Engineer: The target is holo-[acyl-carrier-protein] synthase from Pseudomonadota: MIYGIGTDLVDIQRIKRMKSLDSFANKILGKLELEEYTCMNNLKAQYLGKQFAAKEAFVKALGTGFRNPIFPSDIEIIRNDLGQPEIVLSESAKSYVEDLGIIKSHVSLADESNHLIAFAVLET

The starting design is a 75-residue minibinder: GKETPRSQERYFSASGKHLYVITLFIKDGEFLLRVEIYKYDKKTDELTFLDEGVFNAASNKVLTFDFDKKKFIER

Structure prediction before any mutation:
């Protein structure tokens, strides 16, 4: 059963024009994502835009937005060995999501021109 | 305006009883998502279309599918 579907659209130029990408990264990224981010040289803004779009799509699918117990760093978007994005939740976010009966989450990312698009599907 | 498909993702539900097909496309300068839901019969390997919805990618609305009514609804 579908619990919810969420989408988000991020203009990459707004990310690129930020005063400090590192400050934004520290606000939105979890520990695993920060490790990946710090190894990047050229694609930091694109990475941050993709991660933020995916996190937004997830909380829209939940119907809550970012609020206790789920903040941006609680929703990590990790790439598996095939390069596919997967959602890894913090303990508190995982407990919240499981209490809603959600058993599977899907996330997808696309880009077109200056836009980064994400969607999420949550199943019960 | 004309529809320009950009990507498509396909997911079998956790039970394997349904297939979700999600298409990102552009129409009249807007990013849209088409979500199609099919029932899958494992015995016959056949798909039966249930419904589709078209949603703006920038929307803040939460959408779900009512499997009894076989319709997308805003939740």
């Amino acid at each position: 059963m579908i619990y919810g579907i969420g989408t988000d659209l991020v203009d990459i130029q707004r990310i690129k024009r930020m005063k400090s990408l590192d400050s934004f990264a520290n606000k939105i990224l979890g520990k695993l994502e920060l490790e990946e981010y710090t190894c990047m040289n050229n694609l930091k803004a694109q990475y941050l835009g993709k991660q933020f779009a995916a996190k937004e799509a997830f909380v829209k699918a939940l119907g809550t937005g970012f609020r206790n117990p789920i903040f941006p760093s609680d929703i990590e978007i990790i790439r598996n060995d095939l390069g596919q994005p997967e959602i890894v939740l913090s303990e508190s976010a995982k407990s919240y999501v499981e209490d809603l009966g959600i058993i599977k989450s899907h996330v997808s990312l696309a880009d077109e021109s200056n836009h980064l698009i994400a969607f999420a599907v949550l199943e019960t | 305006g004309k529809e320009t498909p950009r990507s498509q993702e396909r997911y079998f539900s956790a039970s394997g009883k349904h297939l979700y097909v999600i298409t990102l496309f552009i129409k009249d300068g807007e990013f849209l998502l088409r979500v199609e839901i099919y029932k899958y019969d494992k015995k016959t390997d056949e798909l039966t279309f249930l419904d589709e919805g078209v949603f703006n990618a920038a929307s803040n609305k939460v959408l779900t599918f009512d499997f009894d009514k076989k319709k997308f609804i805003e939740r």

Where do they meet?

Analyst: Mostly along the target's strands, where binder side chains cover Ile2, Ile5, Leu9, Ile117 and Phe119. The binder's Leu63 also pairs backbones with the target's Ile5. Every structure here is predicted, and the binding outcomes are computed from those structures, not measured.

Engineer: Should I worry that R6I wrecks predicted binding?

Analyst: No, it should enhance it, and this variant becomes the incumbent, the design to beat. In the binder's first strand, Arg6 forms a salt bridge with the target's Glu112. Isoleucine still rests against that residue without the charge pairing, so the bridge appears dispensable.

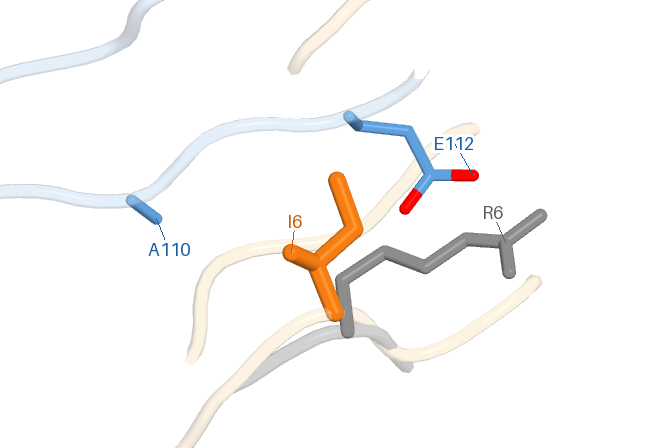
R6I beside target Ala110 and Glu112, with the old side chain gray, the new one orange and target residues blue. The close-ups each come from a single predicted structure, whose polar contacts are dashed; the text goes by what most predictions agree on, which may be fewer bonds.

Engineer: Is F31M better, worse or the same as the incumbent?

Analyst: Far worse, by prediction. Phe31, in the third strand, lies against the target's Leu9, Glu112, His115 and Ile117. Methionine loses His115, and the binder's Ala57 loses its backbone pairing with target Asp8. A flexible chain probably fills this site less well than a broad ring, so Phe31 stays.

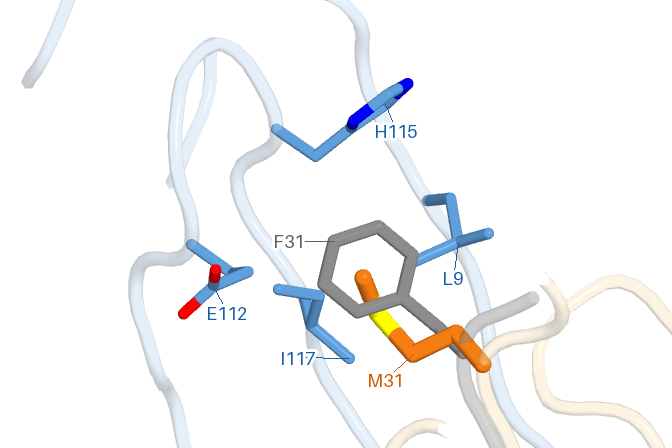
F31M among target Leu9, Glu112, His115 and Ile117.

Engineer: Does F55I improve predicted affinity?

Analyst: Yes, it does, and the mutation is kept. Phe55, in the fourth strand, leans on the target's Ile5, whereas isoleucine only grazes Thr7. Binder Val62 gains contact with target Gly4, while binder Thr64 loses a hydrogen bond. The smaller side chain may let the neighboring strand settle closer.

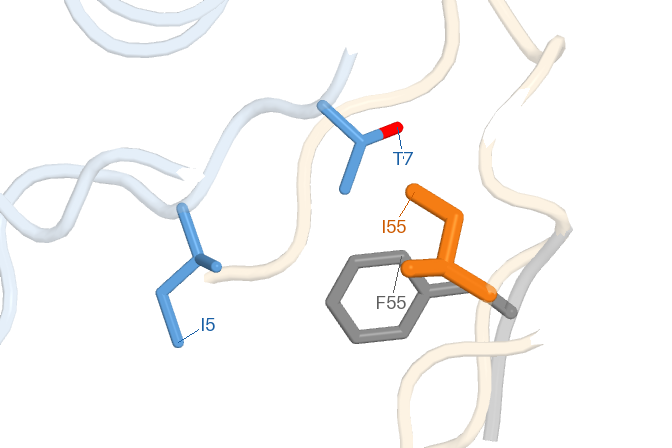
F55I near target Ile5 and Thr7.

Engineer: Is S7K a downgrade from the incumbent?

Analyst: No, it is predicted to be a lateral move, so serine stays. Ser7, in the first strand, has no consistent partner on the target. Lysine reaches the backbone of target Leu109, but binder Glu9 loses its hydrogen bond to target His106 and binder Ala14 loses its packing. Gains and losses may cancel.

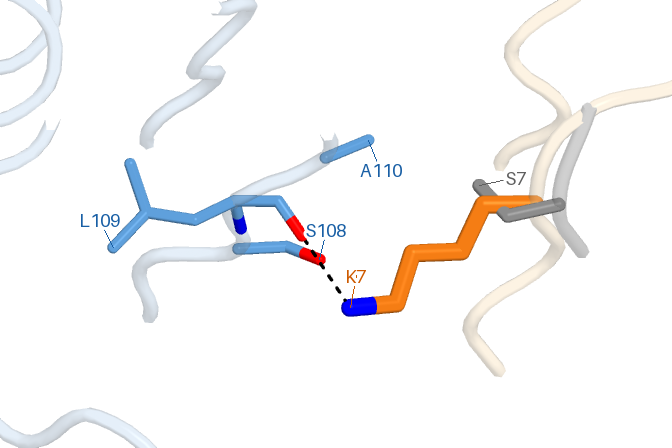
S7K alongside target Ser108, Leu109 and Ala110.

Engineer: Is there reason to worry about F12M?

Analyst: Yes, binding is predicted to worsen. At this first-strand position, both phenylalanine and methionine merely brush the target's Lys104. The contacts don't explain the loss, and Phe12 remains.

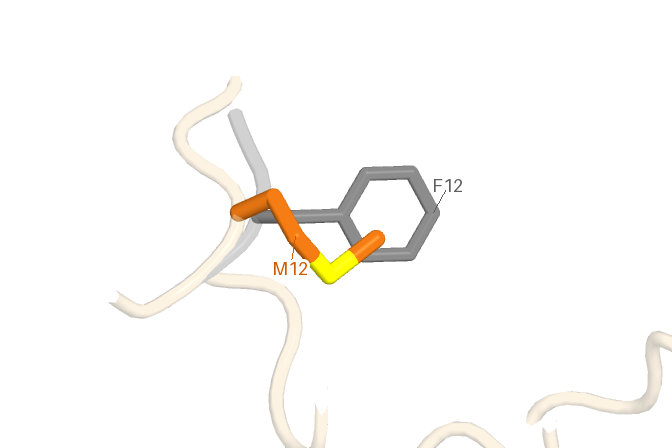
F12M, with no target residue close enough to be drawn.

Engineer: How does V62H compare with the incumbent?

Analyst: It is predicted to be far worse. Val62, in the fifth strand, sits against the target's Gly4. Histidine instead meets target Lys60 and Gly63 and bonds to the Lys60 backbone, while binder Asn60 loses its own bond to that lysine. A compact side chain probably fits better so near the paired backbones.

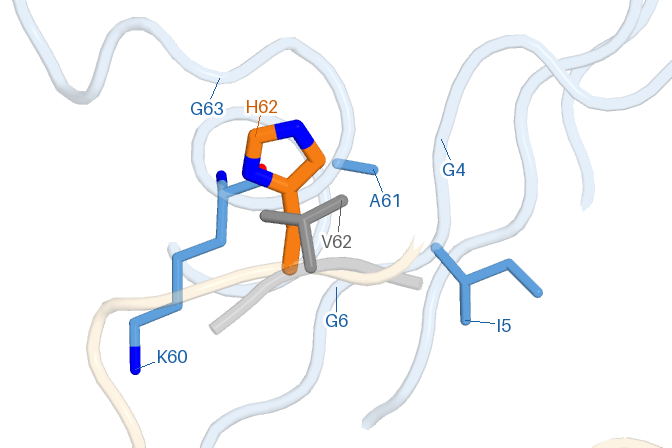
V62H with target Gly4, Lys60, Ala61 and Gly63.

Engineer: Does Y11F raise the expected affinity?

Analyst: No, the expected affinity drops. Tyr11, in the first strand, rests on the target's His106. Phenylalanine keeps that contact and adds Val121, yet fares worse. The missing hydroxyl seems to matter, although no hydrogen bond to the target accounts for it.

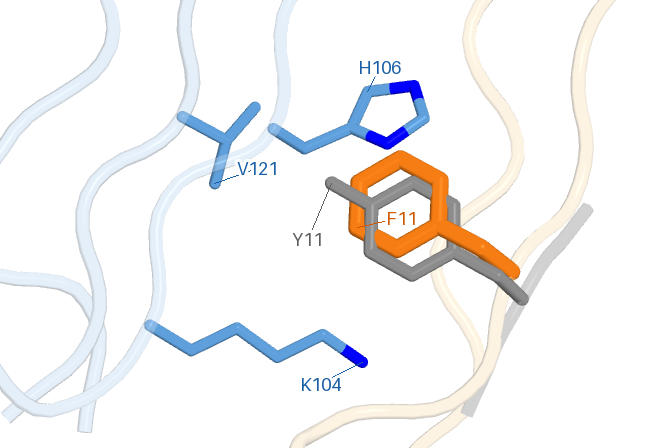
Y11F near target Lys104, His106 and Val121.

Engineer: Should A14S count as a downgrade?

Analyst: Yes, a predicted downgrade. Ala14, in a loop, nestles against the target's Ile103 and Lys104 while its backbone bonds to Glu123. Serine keeps that bond and adds a side-chain bond to Glu123, but gives up the packing. The nonpolar fit appears to be worth more.

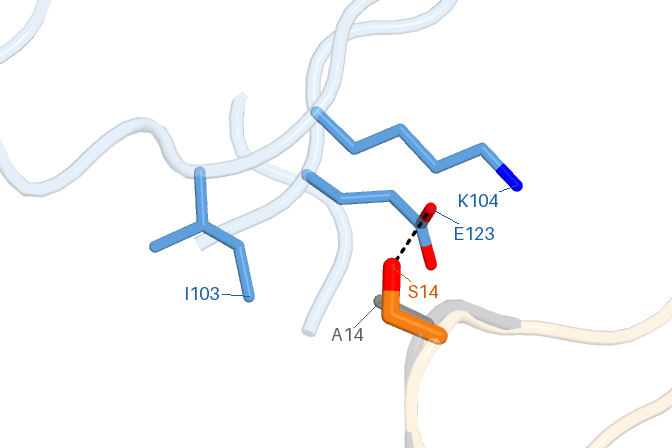
A14S beside target Ile103, Lys104 and Glu123.

Engineer: Might F67E wreck the modelled binding?

Analyst: No, it should improve it, and the mutation carries forward. Both side chains at this loop position touch the target's Met1, and binder Phe65 loses its packing against target Ile2. No new contact explains the gain. Perhaps the position is partly exposed to water, which would suit glutamate better than an oily ring.

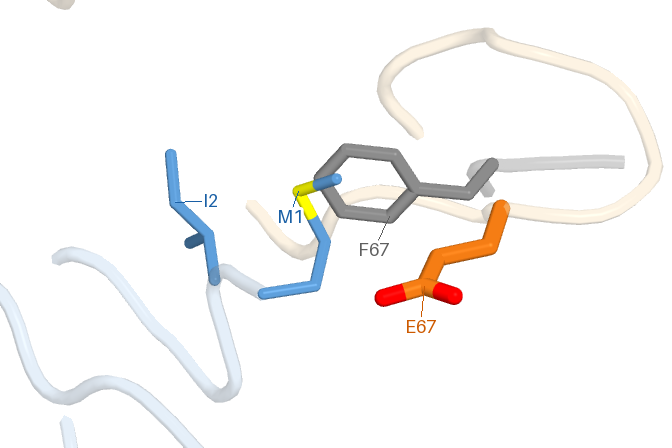
F67E near target Met1 and Ile2.

Engineer: With Glu67 in place, is S7K better, worse or the same?

Analyst: About the same in the prediction, so it is again left out. Lysine bonds to the backbone of target Leu109, which serine doesn't reach, and again binder Glu9 lets go of target His106. The repeat suggests an exchange of hydrogen bonds with little net benefit.

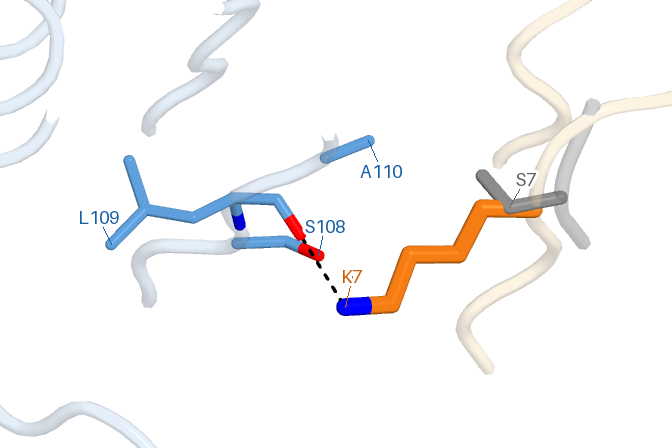
S7K with target Ser108, Leu109 and Ala110.

Engineer: Does H18V improve computed affinity?

Analyst: No, computed affinity falls sharply. His18, in the second strand, lies against the target's Met1, while valine finds no lasting partner. Binder Ala14 also comes away from target Ile103 and Lys104, and binder Glu9 from target His106. The disturbance seems to spread beyond the mutated position, despite some new contacts elsewhere.

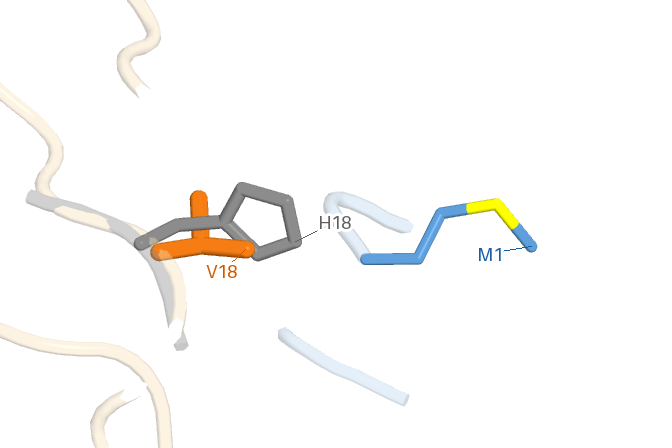
H18V near target Met1.

Engineer: Is A58M a step down from the incumbent?

Analyst: Yes, a large one by prediction. Ala58, in a loop, contacts the target's Leu9. Methionine does too, and binder Ala57 joins in, so no lost contact explains the result. The longer chain may crowd a loop that runs close to the target's backbone.

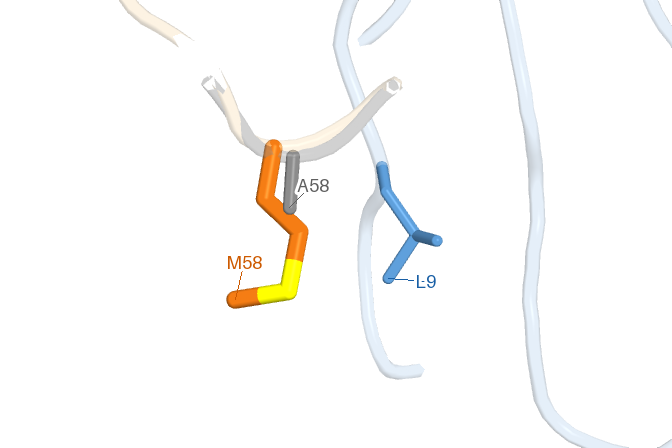
A58M beside target Leu9.

Engineer: Should I be concerned about I26Y?

Analyst: No, it seems to leave predicted binding alone. Ile26, in the second strand, only skims the target's Glu112 in the incumbent, and tyrosine makes no dependable contact. There is apparently little to lose here, and isoleucine stays.

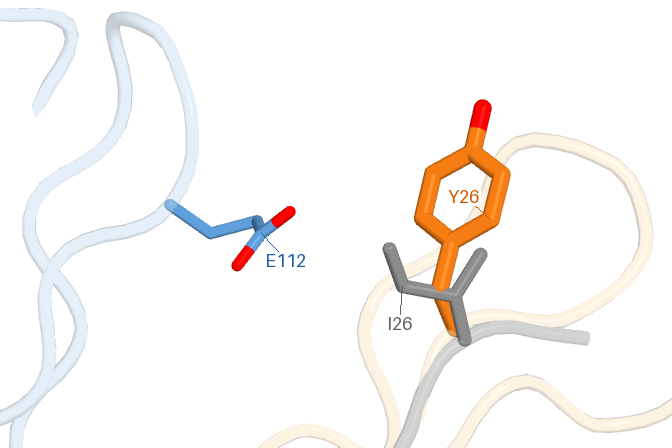
I26Y near target Glu112.

Engineer: Does L24Y come out better, worse or level?

Analyst: Worse, as modelled. Leu24, in the second strand, presses against the target's Ile117. Tyrosine keeps that contact, reaches Ala110 and bonds to both the backbone and side chain of target Ser108, while binder Ala14 loses target Ile103. Fitting a larger, more polar group may cost more than those bonds return.

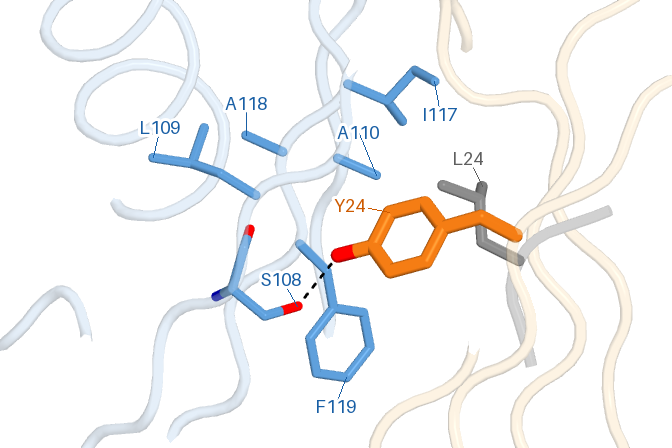
L24Y among target Ser108, Ala110, Ile117 and Phe119.

Engineer: Is E9I expected to improve affinity?

Analyst: No, predicted affinity drops. Glu9, in the first strand, hydrogen-bonds to the target's His106 and Ser108. Isoleucine can make neither bond and touches target Phe119 instead, while binder Leu63 loses its packing against target Ile5. This patch seems to prefer a polar partner.

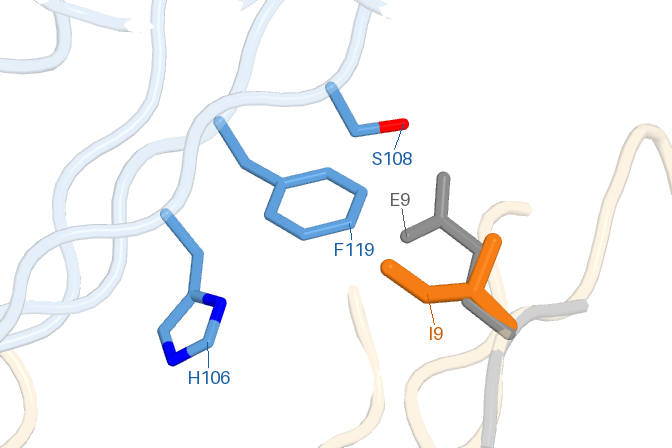
E9I with target His106, Ser108 and Phe119.

Engineer: Would H18Y be a downgrade?

Analyst: No, the prediction is essentially a lateral move, and histidine stays. Tyrosine gives up histidine's contact with target Met1, just as valine does, so that loss alone cannot explain valine's poor showing. A flat ring at this position may be what counts, perhaps by supporting the binder's local shape.

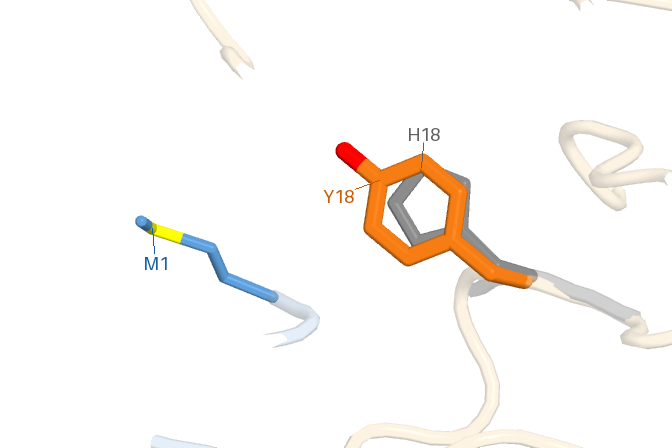
H18Y near target Met1.

Engineer: Should I worry that V35A spoils predicted binding?

Analyst: No, it should strengthen it, and this variant becomes the incumbent. Val35, in the third strand, sits on the target's Ile5, which alanine scarcely reaches. However, binder Glu9 and Tyr11 now meet target Phe119, and binder Ile22 meets target Val121. Less bulk may let the sheets settle together, even though Glu9 loses target His106 and binder Ala14 loses target Lys104.

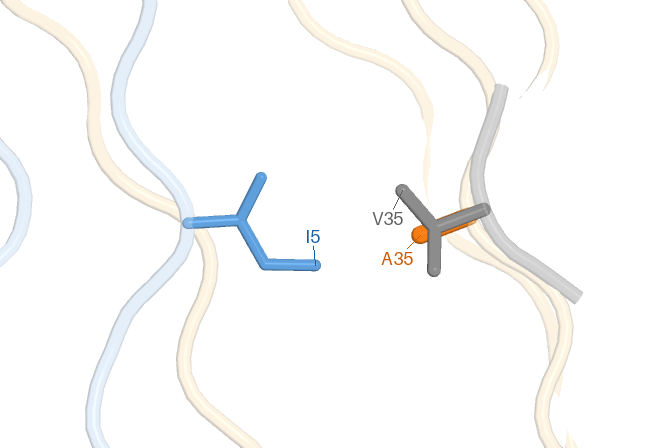
V35A beside target Ile5.

Engineer: Is I55Y better, worse or the same as the incumbent?

Analyst: Worse, by prediction. Ile55 lightly touches the target's Ile5 and Thr7. Tyrosine bonds to the backbone of both and to the Thr7 side chain, but binder Ala58 loses target Leu9. Since isoleucine also outranks phenylalanine here, an aromatic ring is probably too bulky.

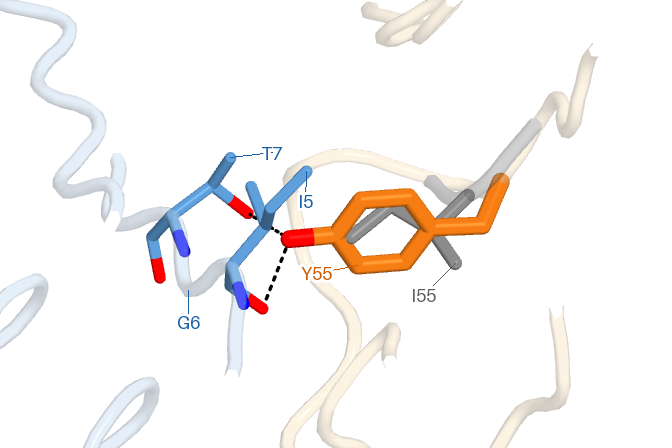
I55Y alongside target Ile5, Gly6 and Thr7.

Engineer: Does E67R increase modelled affinity?

Analyst: No, modelled affinity holds steady, and glutamate stays. Arginine touches the target's Met1 just as glutamate does. Opposite charges fare alike, which suggests that the advantage over phenylalanine comes from polarity rather than a particular charge pairing.

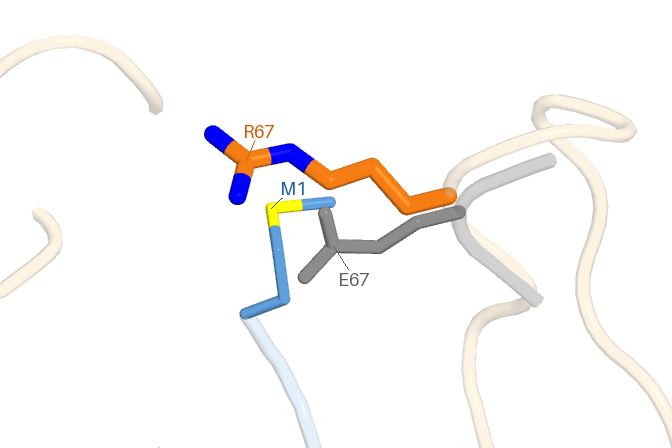
E67R near target Met1.

Engineer: Which design ranks best overall?

Analyst: The one carrying R6I, V35A, F55I and F67E. It ranks far above the start, and its interface is predicted with confidence: GKETPISQERYFSASGKHLYVITLFIKDGEFLLRAEIYKYDKKTDELTFLDEGVINAASNKVLTFDEDKKKFIER

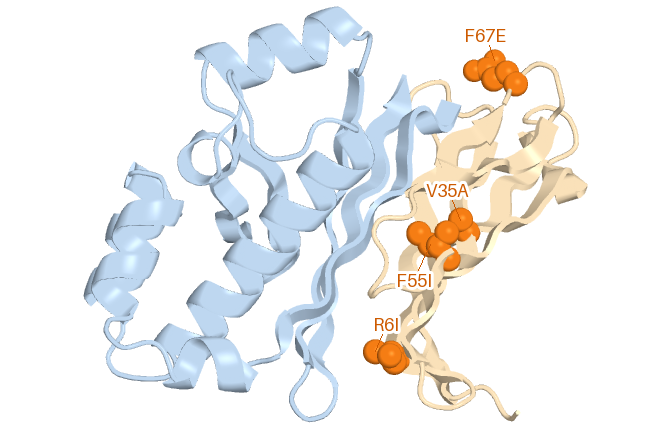
The final complex, with the target pale blue, the binder pale orange and side chains that differ from the start as orange spheres.

Engineer: What does this target want from a binder?

Analyst: The predictions favor a close-fitting hydrophobic sheet. On the binder, that means a phenyl ring at 31 against the target's Leu9, His115 and Ile117, with aliphatic Ile22, Leu24 and Leu33 around the target's Phe119. Binder Leu63 and Phe65 pair backbones with target Ile5 and Ile2.

Around that core, they favor compact binder residues: alanine at 14, 35 and 58, valine at 62 and isoleucine at 55. Glu9 supplies a polar partner for the target's Ser108. The binder also does best with Tyr11, Phe12, a ring at 18, isoleucine over arginine at 6, and either charge at 67.

They disfavor extra bulk at binder positions 24, 55, 58 and 62, and hydrogen bonds gained at the expense of existing packing. Against this target, an added contact seems to help only when the surrounding surfaces still fit.